Engineer: The target is a DUF4440 domain-containing protein from Rhodobacterales.

Target sequence: MKLGLLSATMMFVASNAMAQHAHTSGSPSETGQSQFAAIAEIVTLLRDDQNTDWAQVDIKALRDHLVDMDNVTTRASVERTVDGMSVKFIVIGDQVVTASIRRMVLAHSPMLQGSSDWTVTAGEIEGGASMLVQVGSDEELNQVLGLGFFGLMTIGAHHQQHHLMIATGRSPH

Starting minibinder: MSEAVRADAKQWRYTVDYYSGDEGVELFDEFIDLLLNGEITEEDVAYYGRYLPETVEFFYERYIKELLQ

This is the structural model for those sequences.
């Protein structure tokens, strides 16, 4: 139901705004526990929502996604090449990390493109994935170079909304 | 299903499969609703074109271009 999805989206956005203002992740009391903090955020949303269908909740699926995020952020190697107004990121890891890289880069690229003025092309390669970003100005080029692969993976990510969808196994309309 | 719609659907399949969502389908439905209701604007073409480049180009060249003149 599109109306029900919009309601969840609005609640998700409001929670993101509060998290942005609080800046609580990374306090010494939460160091090394960021995965449980991400899970706790979703658990709170689910418990506060009177309409939660607990039979459909799958926190293990969310945990598996967080493992992918950790594998990419801590274990992937990134090489960058620049050709004119194009920046190509080659992201590689061992067998386990390769799978995480492919899932995350290919899933993220349409959101990155839609949330930017850039053309984004992603593909599988041996050992991981590639991401090609084409920009229209020197200022945009400098932005992409400054953000790097890891910064780009946060643009258009909608982390809380996507974490909630994973945890509840949202079906199509 | 036209080739343009299939090309965009292929790109969005990874996102939908990974996040258990329907983002590409939702964007497509929103775009088609605006088109069918005659409410499509140049700003809508630009916005949806970033998410559904093949689909939006297909409909722009065939229908929207004439509508916006």
């Amino acid at each position: 139901m599109k109306l029900g999805l919009l309601s969840a989206t609005m609640m998700f956005v409001a929670s993101n705004a509060m998290a942005q203002h609080a800046h609580t992740s990374g306090s010494p009391s939460e160091t090394g526990q960021s995965q449980f903090a991400a899970i706790a955020e979703i658990v709170t949303l689910l418990r506060d929502d009177q309409n939660t269908d607990w039979a459909q909740v799958d926190i293990k699926a969310l945990r598996d996604h967080l493992v992918d995020m950790d594998n990419v952020t801590t274990r992937a190697s990134v090489e960058r090449t620049v050709d004119g107004m194009s920046v190509k990121f080659i992201v590689i890891g061992d067998q386990v990390v390769t799978a995480s890289i492919r899932r995350m880069v290919l899933a993220h690229s349409p959101m990155l493109q839609g949330s930017s003025d850039w053309t984004v092309t992603a593909g599988e390669i041996e050992g991981g994935a590639s991401m090609l970003v084409q920009v229209g100005s020197d200022e945009e080029l400098n932005q992409v170079l400054g953000l790097g692969f890891f910064g780009l993976m946060t643009i258009g990510a909608h982390h809380q909304q996507h974490h909630l969808m994973i945890a509840t196994g949202r079906s199509p309309h | 299903m036209s080739e343009a719609v299939r090309a965009d659907a292929k790109q969005w399949r990874y996102t939908v499969d990974y996040y258990s969502g329907d983002e590409g389908v939702e964007l497509f439905d929103e775009f088609i609703d605006l088109l069918l209701n005659g409410e499509i604007t140049e700003e809508d073409v630009a916005y949806y074109g970033r998410y559904l480049p093949e689909t939006v180009e297909f409909f722009y060249e065939r229908y929207i271009k004439e509508l916006l003149q």

Analyst: All structures and binding effects here are computed estimates that only experiments could confirm.

Engineer: If Tyr19→Pro + Glu26→Leu go into binder helices 1 and 2, is the complex more or less stable?

Analyst: The starting design has no reliable placement on the target, so neither residue has known partners. The prediction is less stable, and the placement stays uncertain. Proline may disrupt helix 1, but the substitutions can't be separated. The start remains the reference.

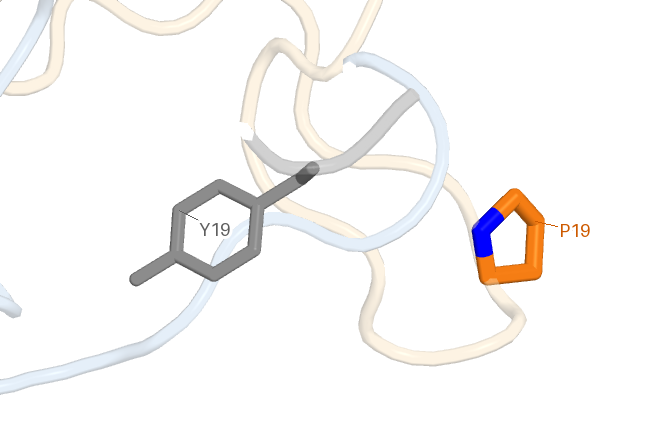
Tyr19→Pro, with the old binder overlaid on the new pose; close-ups show old side chains gray, new ones orange and target residues blue, though none is near enough here. In every panel, a dashed line is a polar contact in that particular model; a bond that most other predictions lack is treated as absent in the text.

Engineer: How would you classify the effect of Glu66→Lys, in helix 4?

Analyst: Glu66 likewise has no assignable partner. Predicted binding is greatly increased, and this mutant becomes the reference. The binder now docks convincingly, yet Lys66 makes no lasting contact with the target. The charge reversal may act indirectly; contacts don't explain the gain.

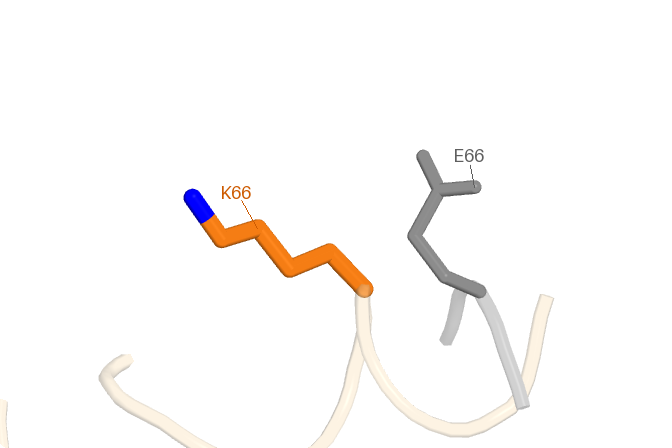
Glu66→Lys, with the old binder overlaid on the new pose and no target residue nearby.

Engineer: Is Leu68→Phe an upgrade?

Analyst: Leu68, near the end of helix 4, has no persistent target partner. This is a predicted sideways move, so the reference stays. Phenylalanine finds no partner either, which probably explains why its extra bulk matters little.

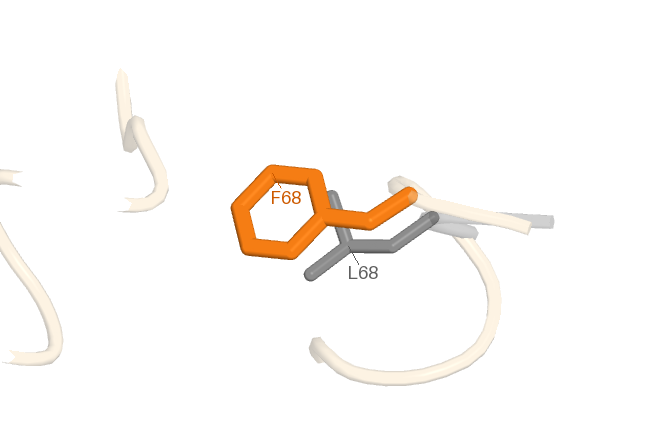
Leu68→Phe, with no target residue close enough to draw.

Engineer: Before I order Asp8→Glu + Leu68→Phe, does it hurt binding?

Analyst: Asp8, in helix 1, grazes target Gln113, while Leu68 is out of contact. Yes, predicted binding suffers badly, and the docking becomes unreliable. Since Leu68→Phe alone is neutral, Glu8 or the combination seems responsible in this background.

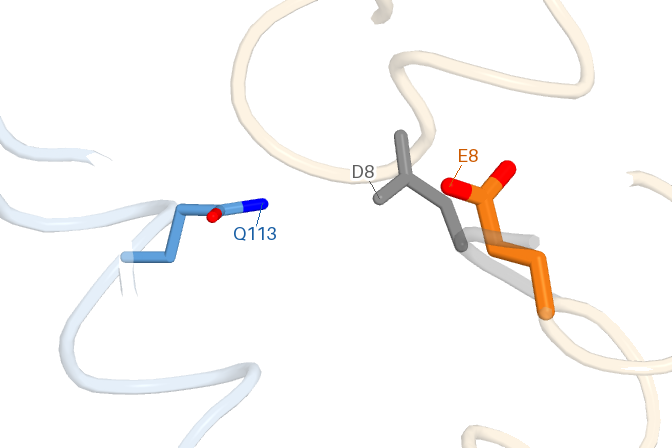
Asp8→Glu beside target Gln113.

Engineer: Will Ser20→Phe + Glu54→Leu bind worse?

Analyst: Ser20, in helix 1, brushes target Met165, Arg170 and Pro172. Glu54, in helix 4, hydrogen-bonds to target His158 and His162. Yes, it's predicted to be worse. Phe20 rests against Met165 and Arg170, and Leu54 against both histidines, but the binder shifts and its Tyr51 leaves target His173. The added nonpolar contact may not repay the lost hydrogen bonds.

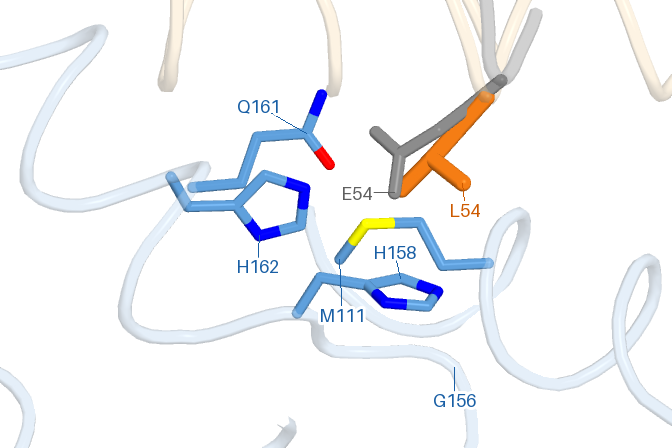
Glu54→Leu near target Met111, His158, Gln161 and His162.

Engineer: With Tyr14→His + Tyr18→Phe in helix 1, is the complex more or less stable?

Analyst: Tyr14 leans on target Leu106. Tyr18 hydrogen-bonds to target His65 and lies against Arg103, Met104 and Ala107. The modelled complex is much less stable. His14 bonds to the backbone of Arg103 and Ala107, while Phe18, lacking the hydroxyl, bonds to His65 only through backbone. The binder moves, losing its Gln11 bond to target Ala122 and its Tyr19 contact with Ile166. The tyrosines probably help position this helix.

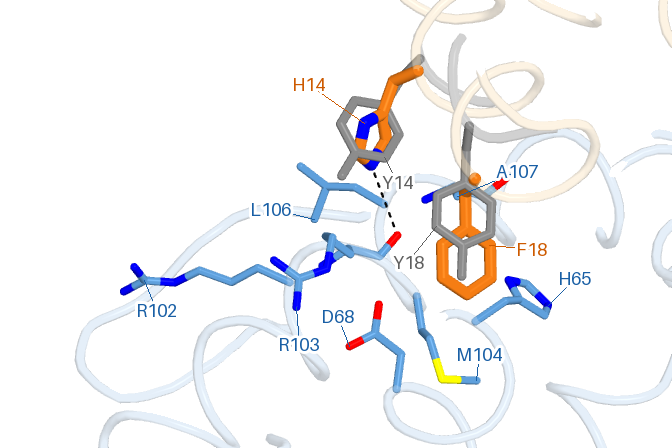
Tyr14→His + Tyr18→Phe among target His65, Arg103, Met104, Leu106 and Ala107.

Engineer: Does Phe58→Leu + Glu61→Gln, in helix 4, increase or decrease binding?

Analyst: Phe58 covers target Gln113 and Gly114, and Glu61 just reaches target Leu5. Predicted binding is sharply decreased, with no dependable pose left. Glycine leaves a flat patch that a ring may cover better than leucine, though the lost charge could also matter.

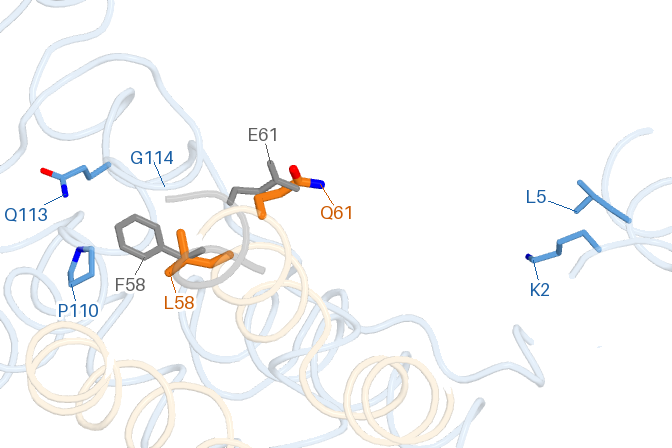
Phe58→Leu + Glu61→Gln near target Leu5, Gln113 and Gly114.

Engineer: Is Ser2→Leu + Thr55→Ala an upgrade?

Analyst: Neither Ser2, in helix 1, nor Thr55, in helix 4, holds on to the target. Yes, it's a predicted upgrade, and both carry into the new reference. The replacements make no lasting contact either. Leucine and alanine both favor helices, so they may steady the binder's fold.

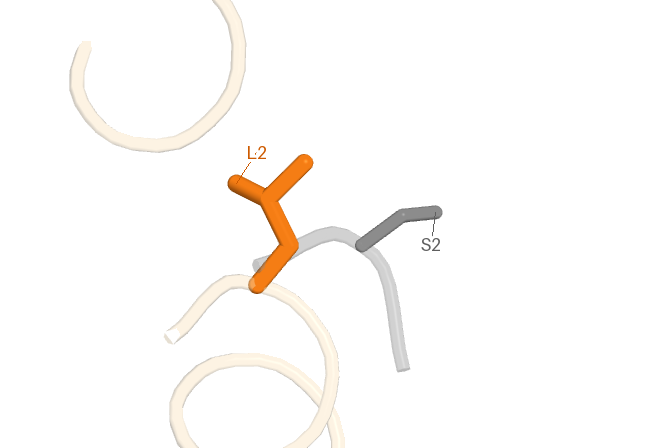
Ser2→Leu, with no target residue in range.

Engineer: Would Asp8→Glu + Arg50→Lys hurt binding?

Analyst: Asp8 still only skims target Gln113, and Arg50, in helix 3, has no regular partner. No, it's predicted to help, and both join the reference. Glu8, one carbon longer, now hydrogen-bonds to Gln113, while Lys50 stays uninvolved. That bond is a plausible contributor, but Glu8 fares badly alongside Phe68 in the earlier background, so any benefit seems to depend on context.

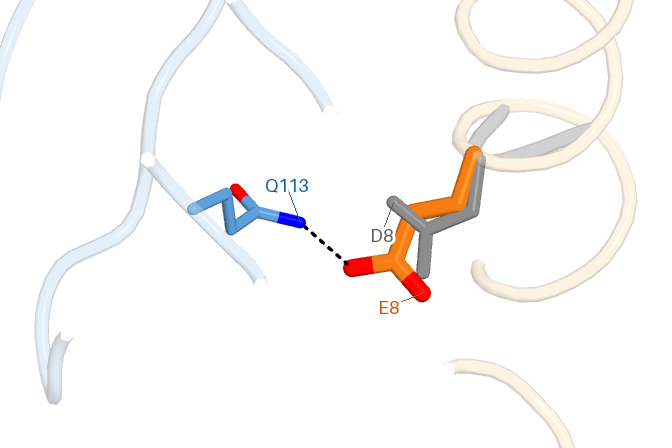
Asp8→Glu and target Gln113.

Engineer: Is Tyr19→Leu + Glu54→Thr going to bind worse?

Analyst: Tyr19 nestles among target Met111, His162, Met165 and Ile166, and Glu54 hydrogen-bonds to His162. Yes, the prediction is far worse. Leu19 loses Met111, which Thr54 picks up while still bonding to His162. The binder also loses its Gln11 and Gly21 bonds to target backbone. Smaller side chains may seat it poorly, and a hydrogen bond from position 54 evidently isn't sufficient.

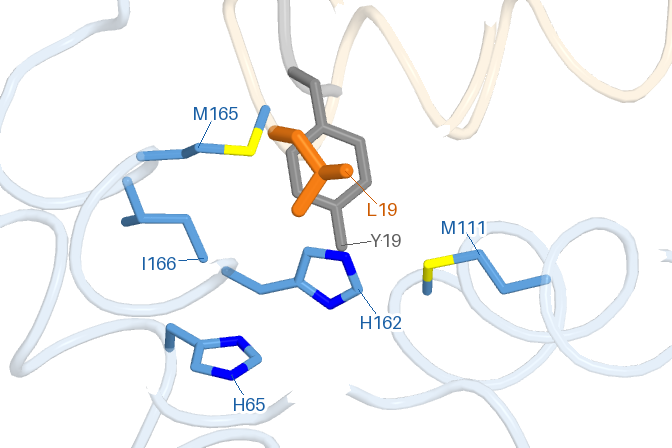
Tyr19→Leu among target Met111, His162, Met165 and Ile166.

Engineer: Would Glu23→Gln + Phe58→Val make the complex more or less stable?

Analyst: Glu23, in helix 2, lies against target Pro172, and Phe58 against Gln113 and Gly114. It's computed to be far less stable. Gln23 bonds to the backbone of target Gly169, Arg170 and Ser171, while Val58 hardly reaches Gly114. The binder slides, breaking its Glu8 bond to Gln113 and Tyr18 bond to His65. Again a ring at 58 seems useful, though neither substitution is isolated.

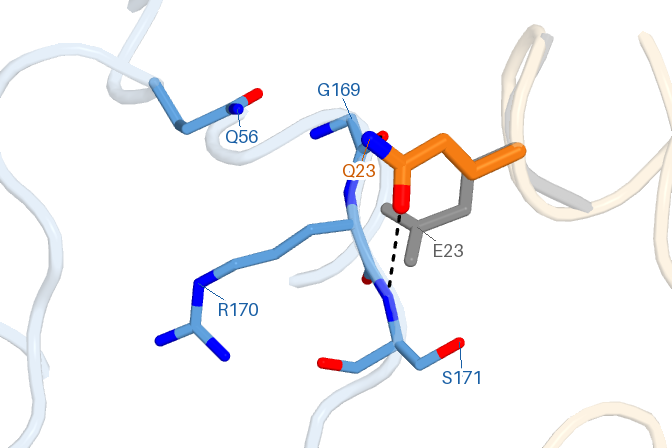
Glu23→Gln near target Gly169, Arg170 and Ser171, with the old binder overlaid on the new pose.

Engineer: How do you classify Glu54→Leu + Arg62→Gln?

Analyst: Glu54 bonds to target His162, and Arg62, also in helix 4, lightly touches target Gln113 and Trp118. Predicted binding is strongly decreased. Leu54 only grazes Met111, His162 and Met165, Gln62 loses contact, and binder Tyr18 and Gly21 release their backbone bonds to target Arg170. Leucine probably can't replace a carboxylate beside histidine, although losing Arg62 may contribute.

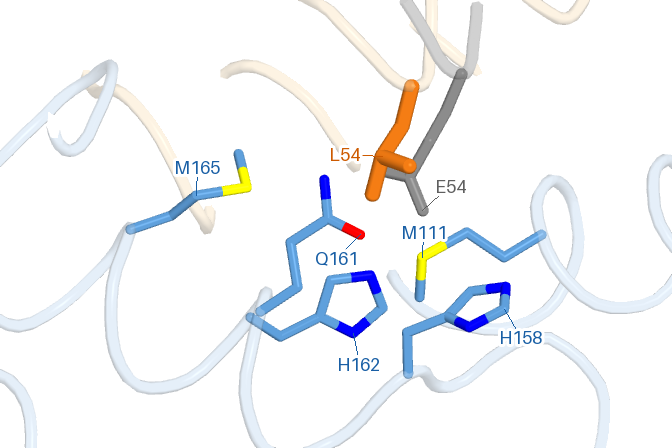
Glu54→Leu near target Met111, His162 and Met165.

Engineer: Is Ser20→Asp + Glu23→Pro an upgrade?

Analyst: Both original residues rest on target Pro172. No, it's a large predicted downgrade. Asp20 bonds to target His162, and Pro23 meets Met165 and Gly169 through Ser171. The pose changes, costing the bonds from binder Glu8 and Gln11. The new contacts seem to come at the expense of the original alignment, and proline may also strain helix 2.

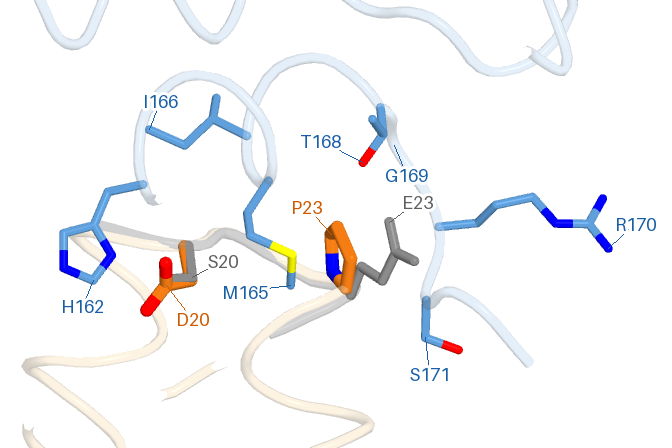
Ser20→Asp + Glu23→Pro near target His162, Met165 and Arg170, with the old binder overlaid on the new pose.

Engineer: Before Tyr51→Phe + Glu54→Tyr goes on the order sheet, does it hurt?

Analyst: Tyr51, in helix 3, contacts target Pro172 and His173, and Glu54 pairs with His162. Yes, binding is expected to suffer heavily. Phe51 keeps only Pro172, Tyr54 trades His162 for contact with His158, and binder Gly21 loses its bond to target Arg170. A bulky, neutral ring may be a poor partner for His162.

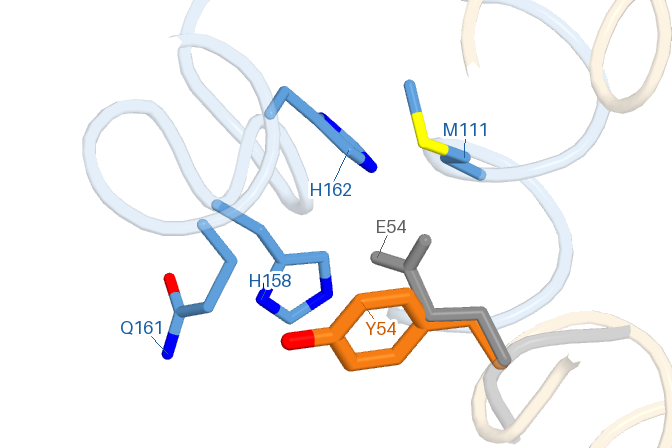
Glu54→Tyr near target His158, Gln161 and His162.

Engineer: Will Tyr51→Phe alone bind worse?

Analyst: This removes just the hydroxyl from the ring touching target Pro172 and His173. Yes, it's predicted to be worse. His173 contact disappears, binder Ser20 leaves Pro172, and the Gly21 bond to Arg170 breaks. The hydroxyl may help seat the binder against this target loop. The drop is smaller than the previous one, so Glu54→Tyr appears to add its own penalty there.

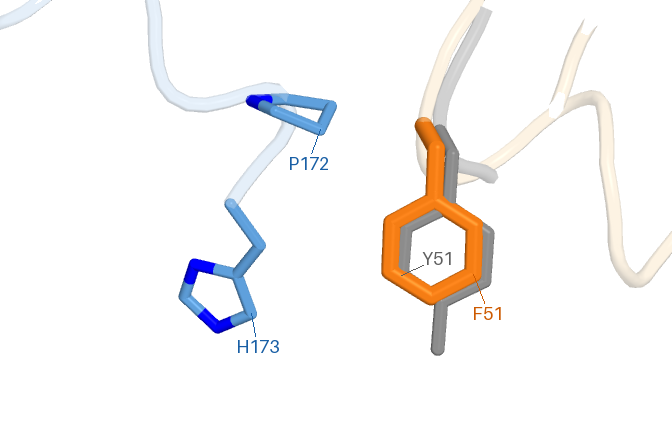
Tyr51→Phe beside target Pro172 and His173.

Engineer: With Tyr19→Phe + Tyr51→Phe, is the complex more or less stable?

Analyst: Tyr19 touches target Met111, His162, Met165 and Ile166, and Tyr51 touches Pro172 and His173. The prediction is less stable, broadly like Tyr51→Phe alone. Phe19 loses only Met165. Phe51 keeps His173 this time, yet the Ser20 and Gly21 contacts vanish again, so those may better explain the cost of Phe51.

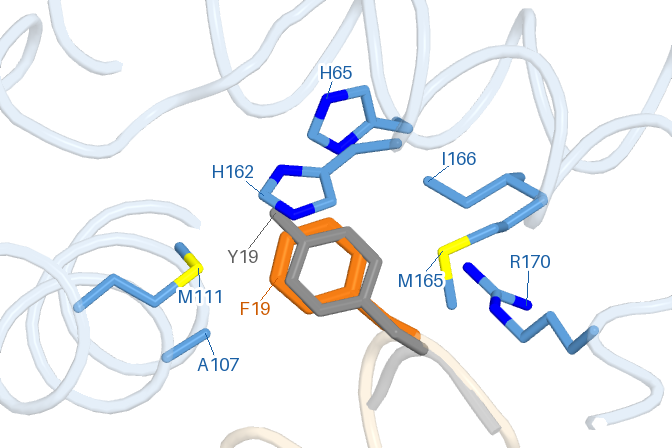
Tyr19→Phe among target Met111, His162, Met165 and Ile166.

Engineer: Which design comes out best?

Analyst: The one carrying Ser2→Leu + Asp8→Glu + Arg50→Lys + Thr55→Ala + Glu66→Lys. It's predicted to bind far better than the start, with a confidently modelled interface.

Final sequence: MLEAVRAEAKQWRYTVDYYSGDEGVELFDEFIDLLLNGEITEEDVAYYGKYLPEAVEFFYERYIKKLLQ

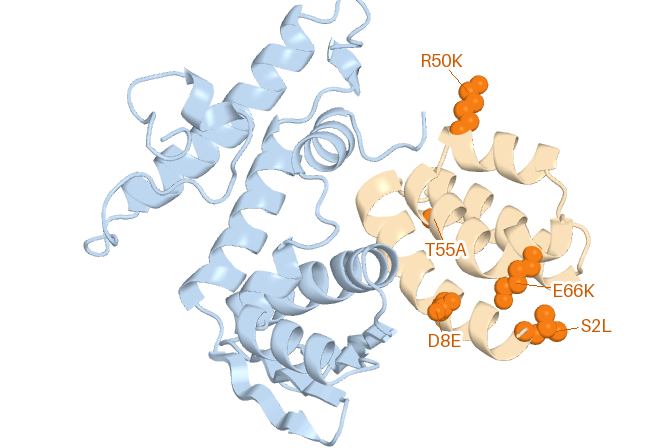
The final complex, with the target pale blue, the binder pale orange and the substituted side chains as orange spheres.

Engineer: What does this target want from a binder?

Analyst: The predictions favor an aromatic face on binder helix 1: Trp12 against target Pro110 and Met111, Tyr14 against Leu106, Tyr18 bonding to His65, and Tyr19 beside Met165 and Ile166. Along the same helix, polar Glu8, Gln11 and Thr15 bond to target Gln113 and the backbone of Ala122 and Ala107, respectively.

Binder Ser20, Glu23, Leu27 and Tyr51 surround target Pro172, while Gly21 bonds to the Arg170 backbone. In helix 4, the predictions favor a carboxylate at 54 for target His162 and a ring at 58 over Gly114. Away from the interface, they favor Lys66 and, jointly, helix-forming Leu2 and Ala55.

They disfavor removing the Tyr51 hydroxyl and, mostly on evidence from paired substitutions, shrinking the aromatics, neutralizing Glu54, putting proline in these helices, or gaining local contacts that displace the whole binder.